Mutating a minibinder against a bacterial succinyl-CoA ligase subunit

The target is the bacterial succinyl-CoA ligase [ADP-forming] alpha chain.

Target sequence: MSVFIDKNTKVMVQGITGSTALFHTKQMLDYGTKIVAGVTPGKGGQVVEGVPVFNTVEEAKNETGATVSVIYVPAPFAADSILEAADADLDMVICITEHIPVLDMVKVKRYLQGRKTRLVGPNCPGVITADECKMVLCLAIFTKKVMLV

Starting binder: SAEPLTTRFLALARRAVETDSEEEAADALRGMRRTLRRIQERAGGEIVLMAQILMAAVVYNFIKRFGQEAYEEVKRRQ

A model of the two together, with the target as the first chain:
Amino acid sequence: MSVFIDKNTKVMVQGITGSTALFHTKQMLDYGTKIVAGVTPGKGGQVVEGVPVFNTVEEAKNETGATVSVIYVPAPFAADSILEAADADLDMVICITEHIPVLDMVKVKRYLQGRKTRLVGPNCPGVITADECKMVLCLAIFTKKVMLV
Amino acid sequence: SAEPLTTRFLALARRAVETDSEEEAADALRGMRRTLRRIQERAGGEIVLMAQILMAAVVYNFIKRFGQEAYEEVKRRQ
Repeated sequence: MSVFIDKNTKVMVQGITGSTALFHTKQMLDYGTKIVAGVTPGKGGQVVEGVPVFNTVEEAKNETGATVSVIYVPAPFAADSILEAADADLDMVICITEHIPVLDMVKVKRYLQGRKTRLVGPNCPGVITADECKMVLCLAIFTKKVMLV
Repeated sequence: SAEPLTTRFLALARRAVETDSEEEAADALRGMRRTLRRIQERAGGEIVLMAQILMAAVVYNFIKRFGQEAYEEVKRRQ
């Protein structure tokens, strides 16, 4: 069964302290996205754009109730961030990082099999669950020309 | 429900990132801003979140290509 995401769904940002992540966090907050937590190891206790930062996804989930993560970590670390979110039983992880090593993504997809956590991205056109998935819209857009880090 | 709005939004996003013309990209981005507001009013939260993420990505791409002042002008002409 797919997990329902609505306008009250609380979102965390993994990698929130990076310059790209800061930009996107600010824009999403301006659009009304309910970003309630950031996650950057070693920076727990900081506040970024009014958002409390935690060291781990599990801490962020437990303290804020966030159930969705948007990942803005660099490619060498992106797979670990996805696995951390899945291990914390998040409902959804959205990753738009490019150039993640293929072997890393093989491990990620193996780990996600049978778990409730749904992954959107990275560079993964055609991830469609026909009954519930409105994410096809994001996949149709994230071509190589909408290149994000 | 919001399917026509999301189709328009995606088409505008493609135009904004694919054109080499600053003027055409700015026009597409203004259209995206208007369409996003309507998506936020009518769509379910999953579509809204995806649209907001895509909007931020297209803005980032635009600023990298044409600069912050060009984006400020996009915002002023709403």

All structures and effects described here are computed predictions, and none has been confirmed by experiment.

With p.Glu3Met/p.Thr6Val/p.Tyr60Glu, the modelled interaction gets much stronger. In the binder's first helix, Glu3 and Thr6 had no steady partners; now Met3 packs against target Met135, and Val6 against Met135 and Leu139. In the third helix, Glu60 keeps the tyrosine's contact with target Phe23 and hydrogen bonds to His24. The binder also shifts, bringing its Phe9 onto target Leu139 and its Ala13 onto Phe142. Added hydrophobic contact plausibly helps, though the mutations cannot be credited separately. This mutant becomes the incumbent.

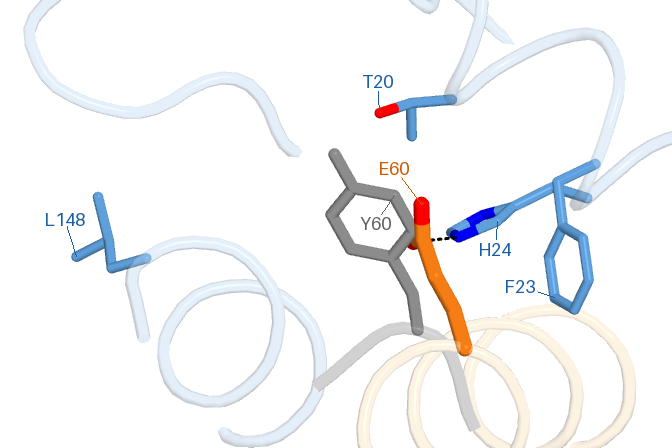
Binder mutation p.Tyr60Glu near target Thr20, Phe23 and His24, with the old side chain gray, the new one orange and target residues blue. Here and below, any dashes link polar atoms that lie close in one sampled model; some don't hold up in repeat predictions, and the text doesn't count them.

The p.Ile53Phe mutant is a far poorer predicted binder. Both side chains reach target Met28, Val70 and Ile94 from the third helix, so the contacts alone do not explain the loss. A rigid aromatic ring may fit this hydrophobic site less well than a branched aliphatic group.

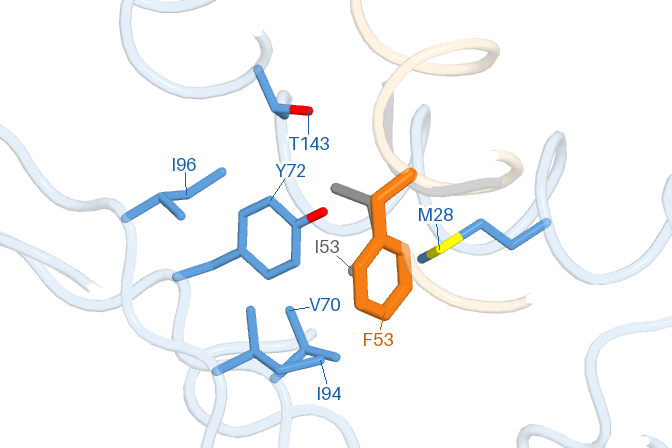
Binder mutation p.Ile53Phe among target Met28, Val70 and Ile94.

Under p.Ala2Trp/p.Glu46Asp, the modelled interaction weakens sharply. Binder Ala2 only grazed target Met135, whereas Trp2 lies against it and Glu132. Asp46, early in the third helix, retains target Ile5 and Met92 and hydrogen bonds to target Ser2, but its carboxylate sits near that of Glu132. Repulsion may outweigh the new contacts, or the tryptophan may share the blame.

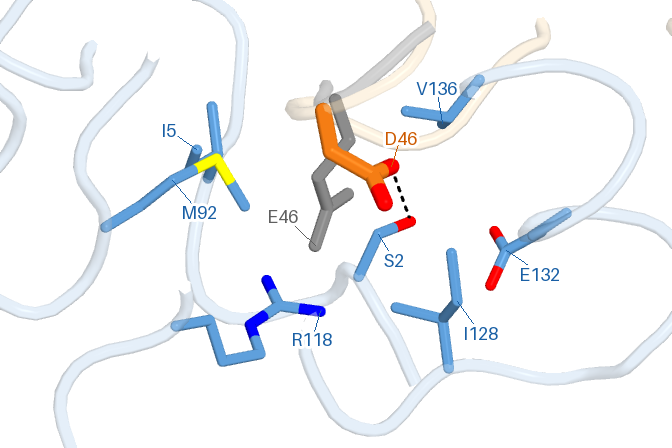
Binder mutation p.Glu46Asp with target Ser2, Ile5, Met92 and Glu132.

The combination p.Leu10Glu/p.Glu46Ser/p.Leu49Pro gives a much poorer predicted binder. It cannot be placed reliably on the target, so its contacts are unknown. Previously, binder Leu10 met target Cys138, Leu139 and Phe142, Glu46 met Ile5 and Met92, and Leu49 met Ile94. A charge facing a hydrophobic patch, a shortened side chain and a helix-breaking proline could each contribute.

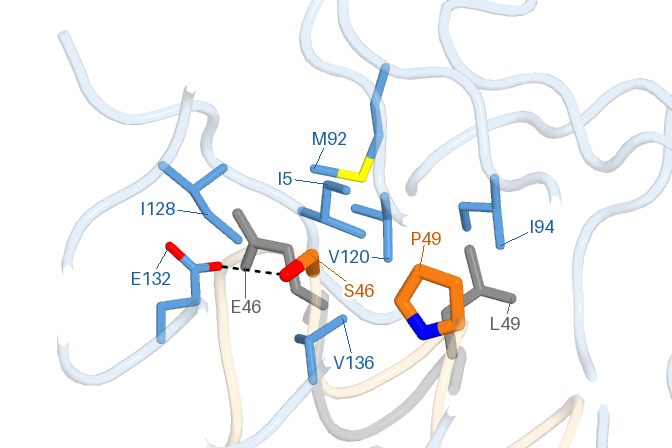
Binder mutations p.Glu46Ser/p.Leu49Pro near target Ile5, Met92 and Ile94.

For p.Ala13Met/p.Leu54Ile, the modelled interaction is weaker. Binder Met13 touches target Phe142 as alanine did, but Ile54 gives up the leucine's hold on Phe142 and Thr143 and only brushes Leu139. Binder Met3 also leaves target Met135, while Val6 and Phe9 leave Leu139, suggesting that the altered shapes unseat the first helix.

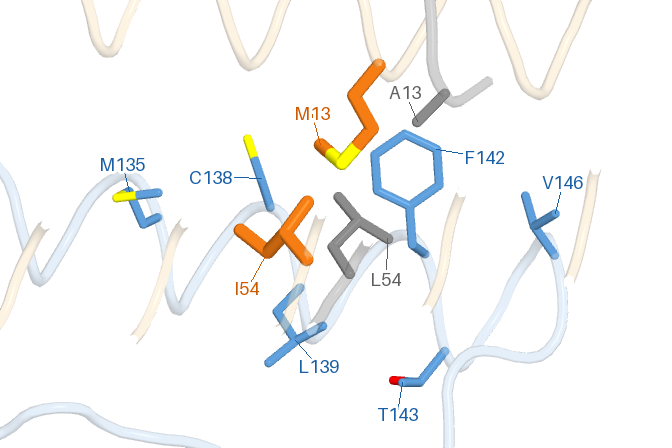
Binder mutations p.Ala13Met/p.Leu54Ile beside target Leu139, Phe142 and Thr143.

Next, p.Leu10Ala/p.Arg14Ile/p.Glu46Phe greatly weakens the modelled interaction. Binder Phe46 spreads onto target Val120, Pro125, Ile128 and Val136, and Ile14 keeps the arginine's contact with Phe142. Binder Ala10, however, no longer reaches target Cys138 or Leu139, and Ala13 comes off Phe142. Extra hydrophobic contact in one place evidently need not improve the whole fit.

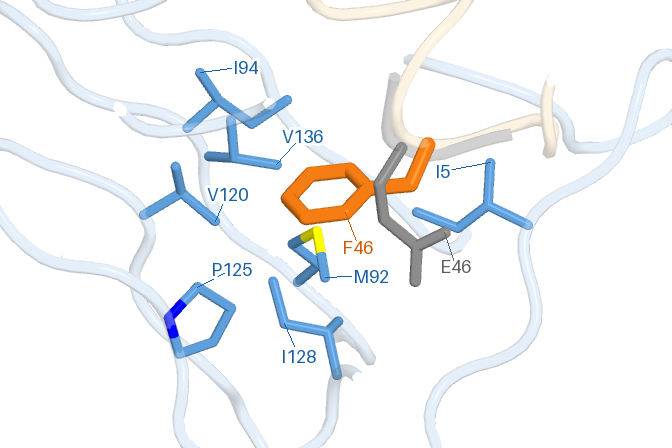
Binder mutation p.Glu46Phe among target Ile5, Met92, Val120, Pro125, Ile128 and Val136.

A far poorer predicted binder results from p.Val6Leu/p.Val59Gln. Binder Leu6 keeps target Met135 and Leu139, although nearby Phe9 loses Leu139, perhaps displaced by the larger residue. In the third helix, Gln59 trades the valine's packing on target Phe23 for hydrogen bonds to Gln27 and Tyr31. Such bonds compete with water and may not repay the lost nonpolar contact.

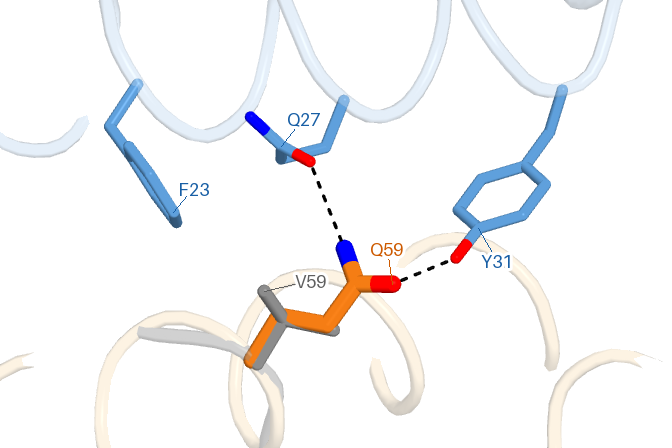
Binder mutation p.Val59Gln with target Phe23, Gln27 and Tyr31.

The p.Gly44Ser/p.Ile47Val mutant is a better predicted binder. In the loop before the third helix, Gly44 had no lasting partner, whereas Ser44 hydrogen bonds to target Glu132. Binder Val47 preserves the isoleucine's contacts with Glu132 and Met135. Elsewhere, binder Ala2 gains target Met135, Met3 gains Asp131 and Glu46 gains Ile128. The hydroxyl, the smaller side chain or both may allow closer seating. Both mutations pass into the new incumbent.

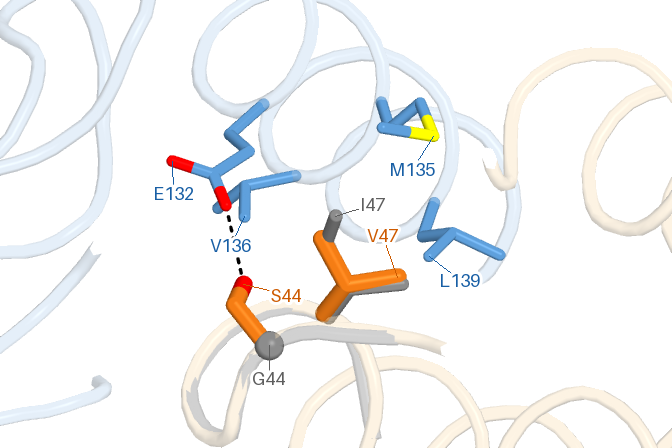
Binder mutations p.Gly44Ser/p.Ile47Val beside target Glu132 and Met135.

With p.Glu41Asp, the modelled interaction is essentially unchanged. Glu41, in the binder's second helix, scarcely reaches target Lys7, and the shorter aspartate has no consistent partner. The position appears peripheral, and the incumbent keeps its glutamate.

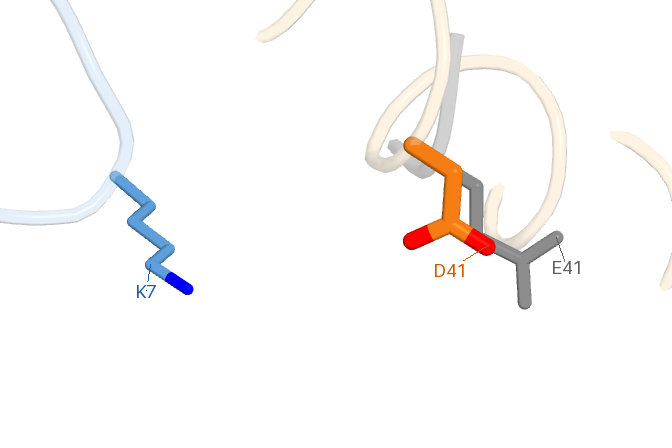
Binder mutation p.Glu41Asp near target Lys7.

The reversion p.Met3Glu makes the modelled interaction weaker. Binder Met3 rested on target Asp131, Lys134 and Met135, while glutamate holds none of them. Binder Ala2 also loses target Met135, and Val47 loses Glu132. This single mutation isolates the value of Met3, whose uncharged, flexible chain probably suits a surface that is partly hydrophobic and partly acidic.

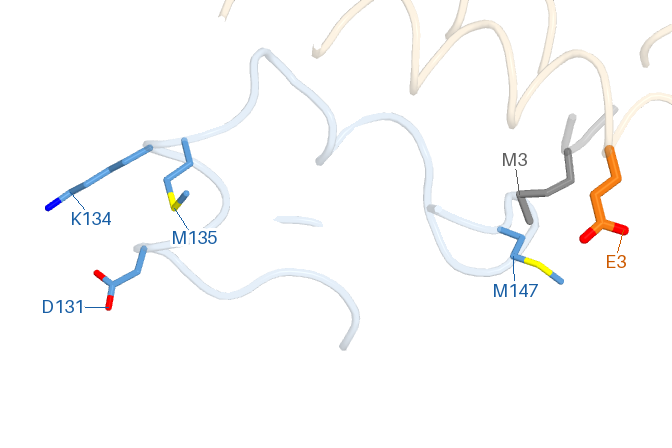
Binder mutation p.Met3Glu with target Asp131, Lys134 and Met135.

The p.Leu10Ala/p.Glu46Lys mutant is a much poorer predicted binder. Binder Lys46 forms a salt bridge with target Glu132 and a hydrogen bond to the backbone of target Val3, though it leaves Ile128. Binder Ala10 retains only a faint touch on target Cys138 and Phe142. Both mutants with this alanine fare badly, which points toward a need for leucine's bulk, but both also alter position 46.

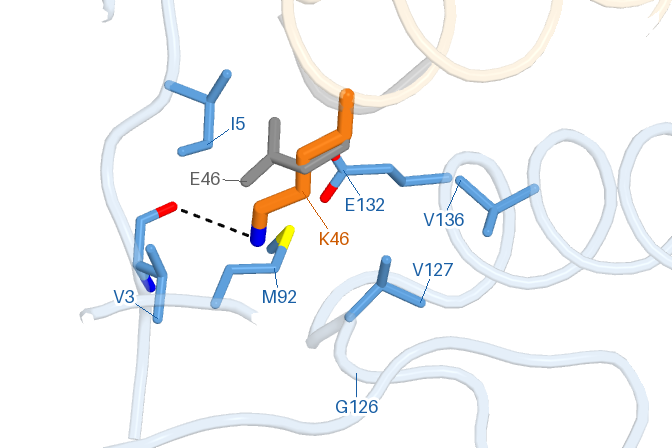
Binder mutation p.Glu46Lys with target Val3, Ile5, Met92 and Glu132.

With p.Ile63Val, the modelled interaction gets stronger. Valine packs against target Phe23 just as isoleucine did, and binder Glu60, a helical turn away, adds packing against target His24. Removing one methylene may let this part of the third helix settle closer, although the contacts change little. The mutant takes over as incumbent.

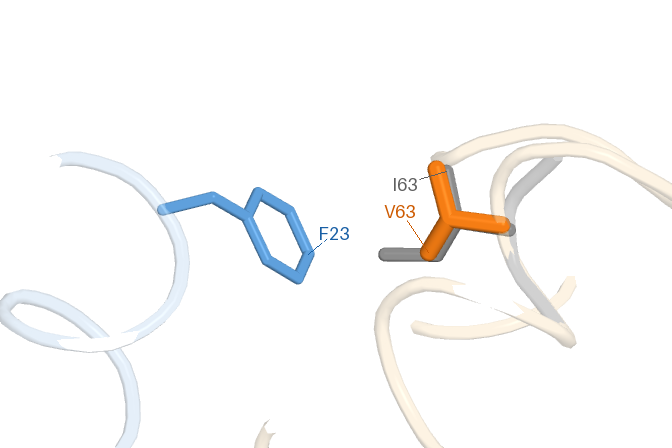
Binder mutation p.Ile63Val beside target Phe23.

Combining p.Gln52Trp/p.Glu60Arg/p.Val63Ile yields a far poorer predicted binder. Binder Trp52 covers target Met28, Tyr31 and Thr33 but forfeits the glutamine's hydrogen bond to Thr33. Binder Arg60 keeps target Phe23 while losing the glutamate's hydrogen bonds to Thr20 and His24. Ile63, still on Phe23, undoes the previous gain, and the lost polar pairings probably add to that cost.

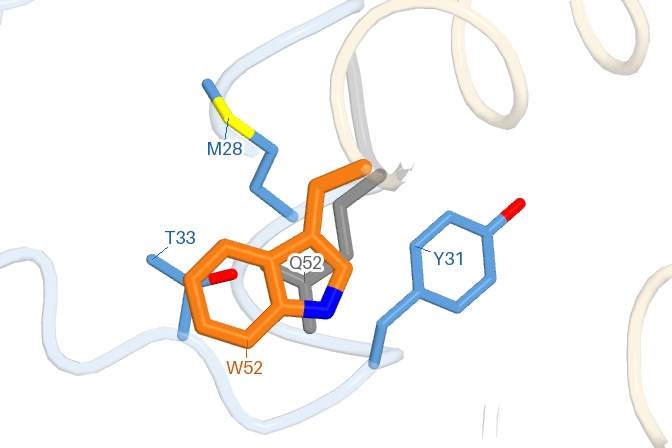
Binder mutation p.Gln52Trp with target Met28, Tyr31 and Thr33.

After p.Ala51Pro, the modelled interaction is much weaker. Binder Ala51 made only marginal contact with target Leu139, and proline makes no steady contact. Yet binder Ala2 loses target Met135, Phe9 loses Leu139, and Ser44 loses its bond to Glu132. Proline lacks the amide hydrogen that a helix needs, so distortion of the third helix could explain these scattered losses.

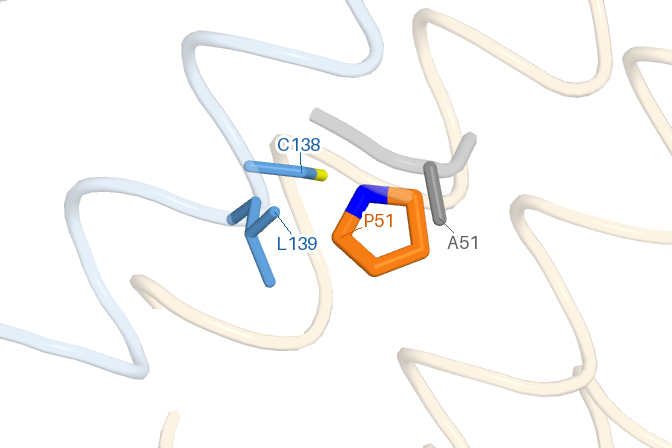
Binder mutation p.Ala51Pro near target Cys138 and Leu139.

The pair p.Ala2Ile/p.Ala13Pro makes a much poorer predicted binder. Binder Ile2 keeps the alanine's contact with target Met135, but Pro13 leaves Phe142 and merely skims Val146. Binder Arg14 also loses target Phe142, and Met3 loses Lys134. A disturbed first helix is a plausible cause, though the isoleucine's role is untested on its own.

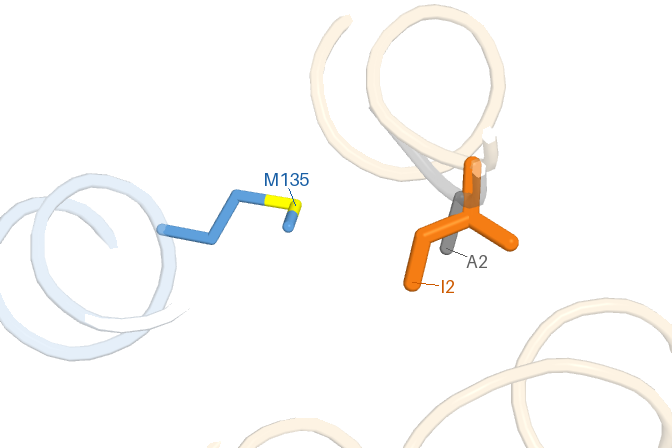
Binder mutation p.Ala2Ile beside target Met135.

With p.Met3Gln/p.Glu60Ser, the modelled interaction weakens. Binder Gln3 holds target Met135 but not Asp131 or Lys134, and Ala2 slips off Met135. Binder Ser60 still meets target Phe23, yet appears too short to form the glutamate's hydrogen bonds to Thr20 and His24. Either loss could account for the decline.

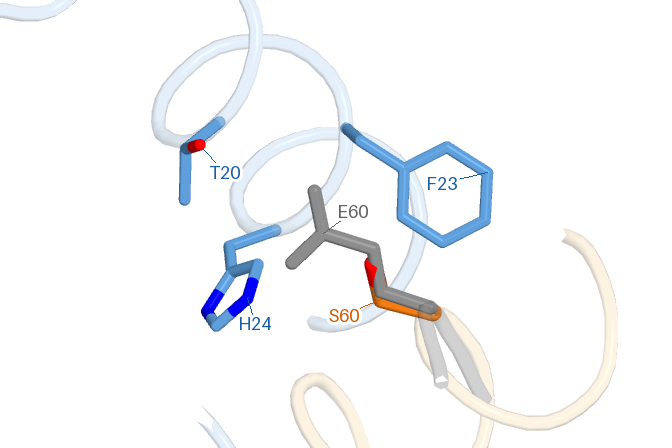
Binder mutation p.Glu60Ser with target Thr20, Phe23 and His24.

The best design overall carries p.Glu3Met/p.Thr6Val/p.Gly44Ser/p.Ile47Val/p.Tyr60Glu/p.Ile63Val. It is a far better predicted binder than the starting design, and its interface is modelled with confidence.

Final binder: SAMPLVTRFLALARRAVETDSEEEAADALRGMRRTLRRIQERASGEVVLMAQILMAAVVENFVKRFGQEAYEEVKRRQ

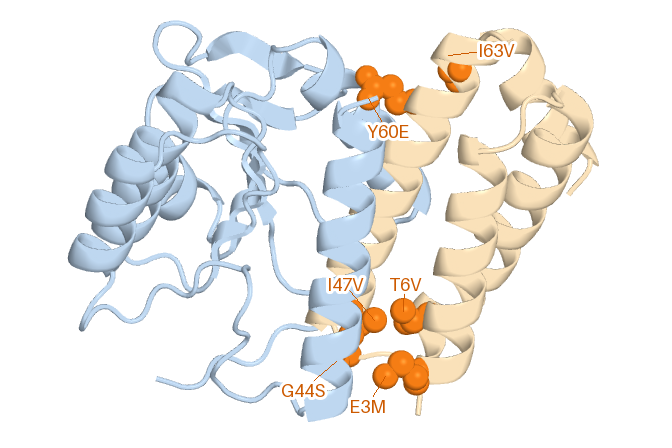
The final complex, with the target pale blue, the binder pale orange and side chains that differ from the start as orange spheres.

The predictions favor a binder that lays two intact helices against this target, with nonpolar side chains of moderate size. From the first helix, Met3, Val6, Phe9, Leu10 and Ala13 cover the target surface formed by Met135, Cys138, Leu139 and Phe142. From the third, Leu49 and Ile53 meet target Ile94, Leu54 meets Phe142 and Thr143, and the compact Val59 and Val63 meet Phe23. Single mutations support methionine over glutamate at 3, isoleucine over phenylalanine at 53, and valine over isoleucine at 63.

The favored polar residues have specific partners: binder Ser44 with target Glu132, Gln52 with Thr33, and Glu60 with Thr20 and His24. Binder Glu46 packs against target Ile5, Met92 and Ile128 and forms a salt bridge with Arg118. Every mutant replacing it fares much worse, though always alongside other mutations. The predictions argue against prolines within the contacting helices, against shrinking Leu10 or making hydrophobic contact positions polar, and against adding bulk simply to touch more of the target.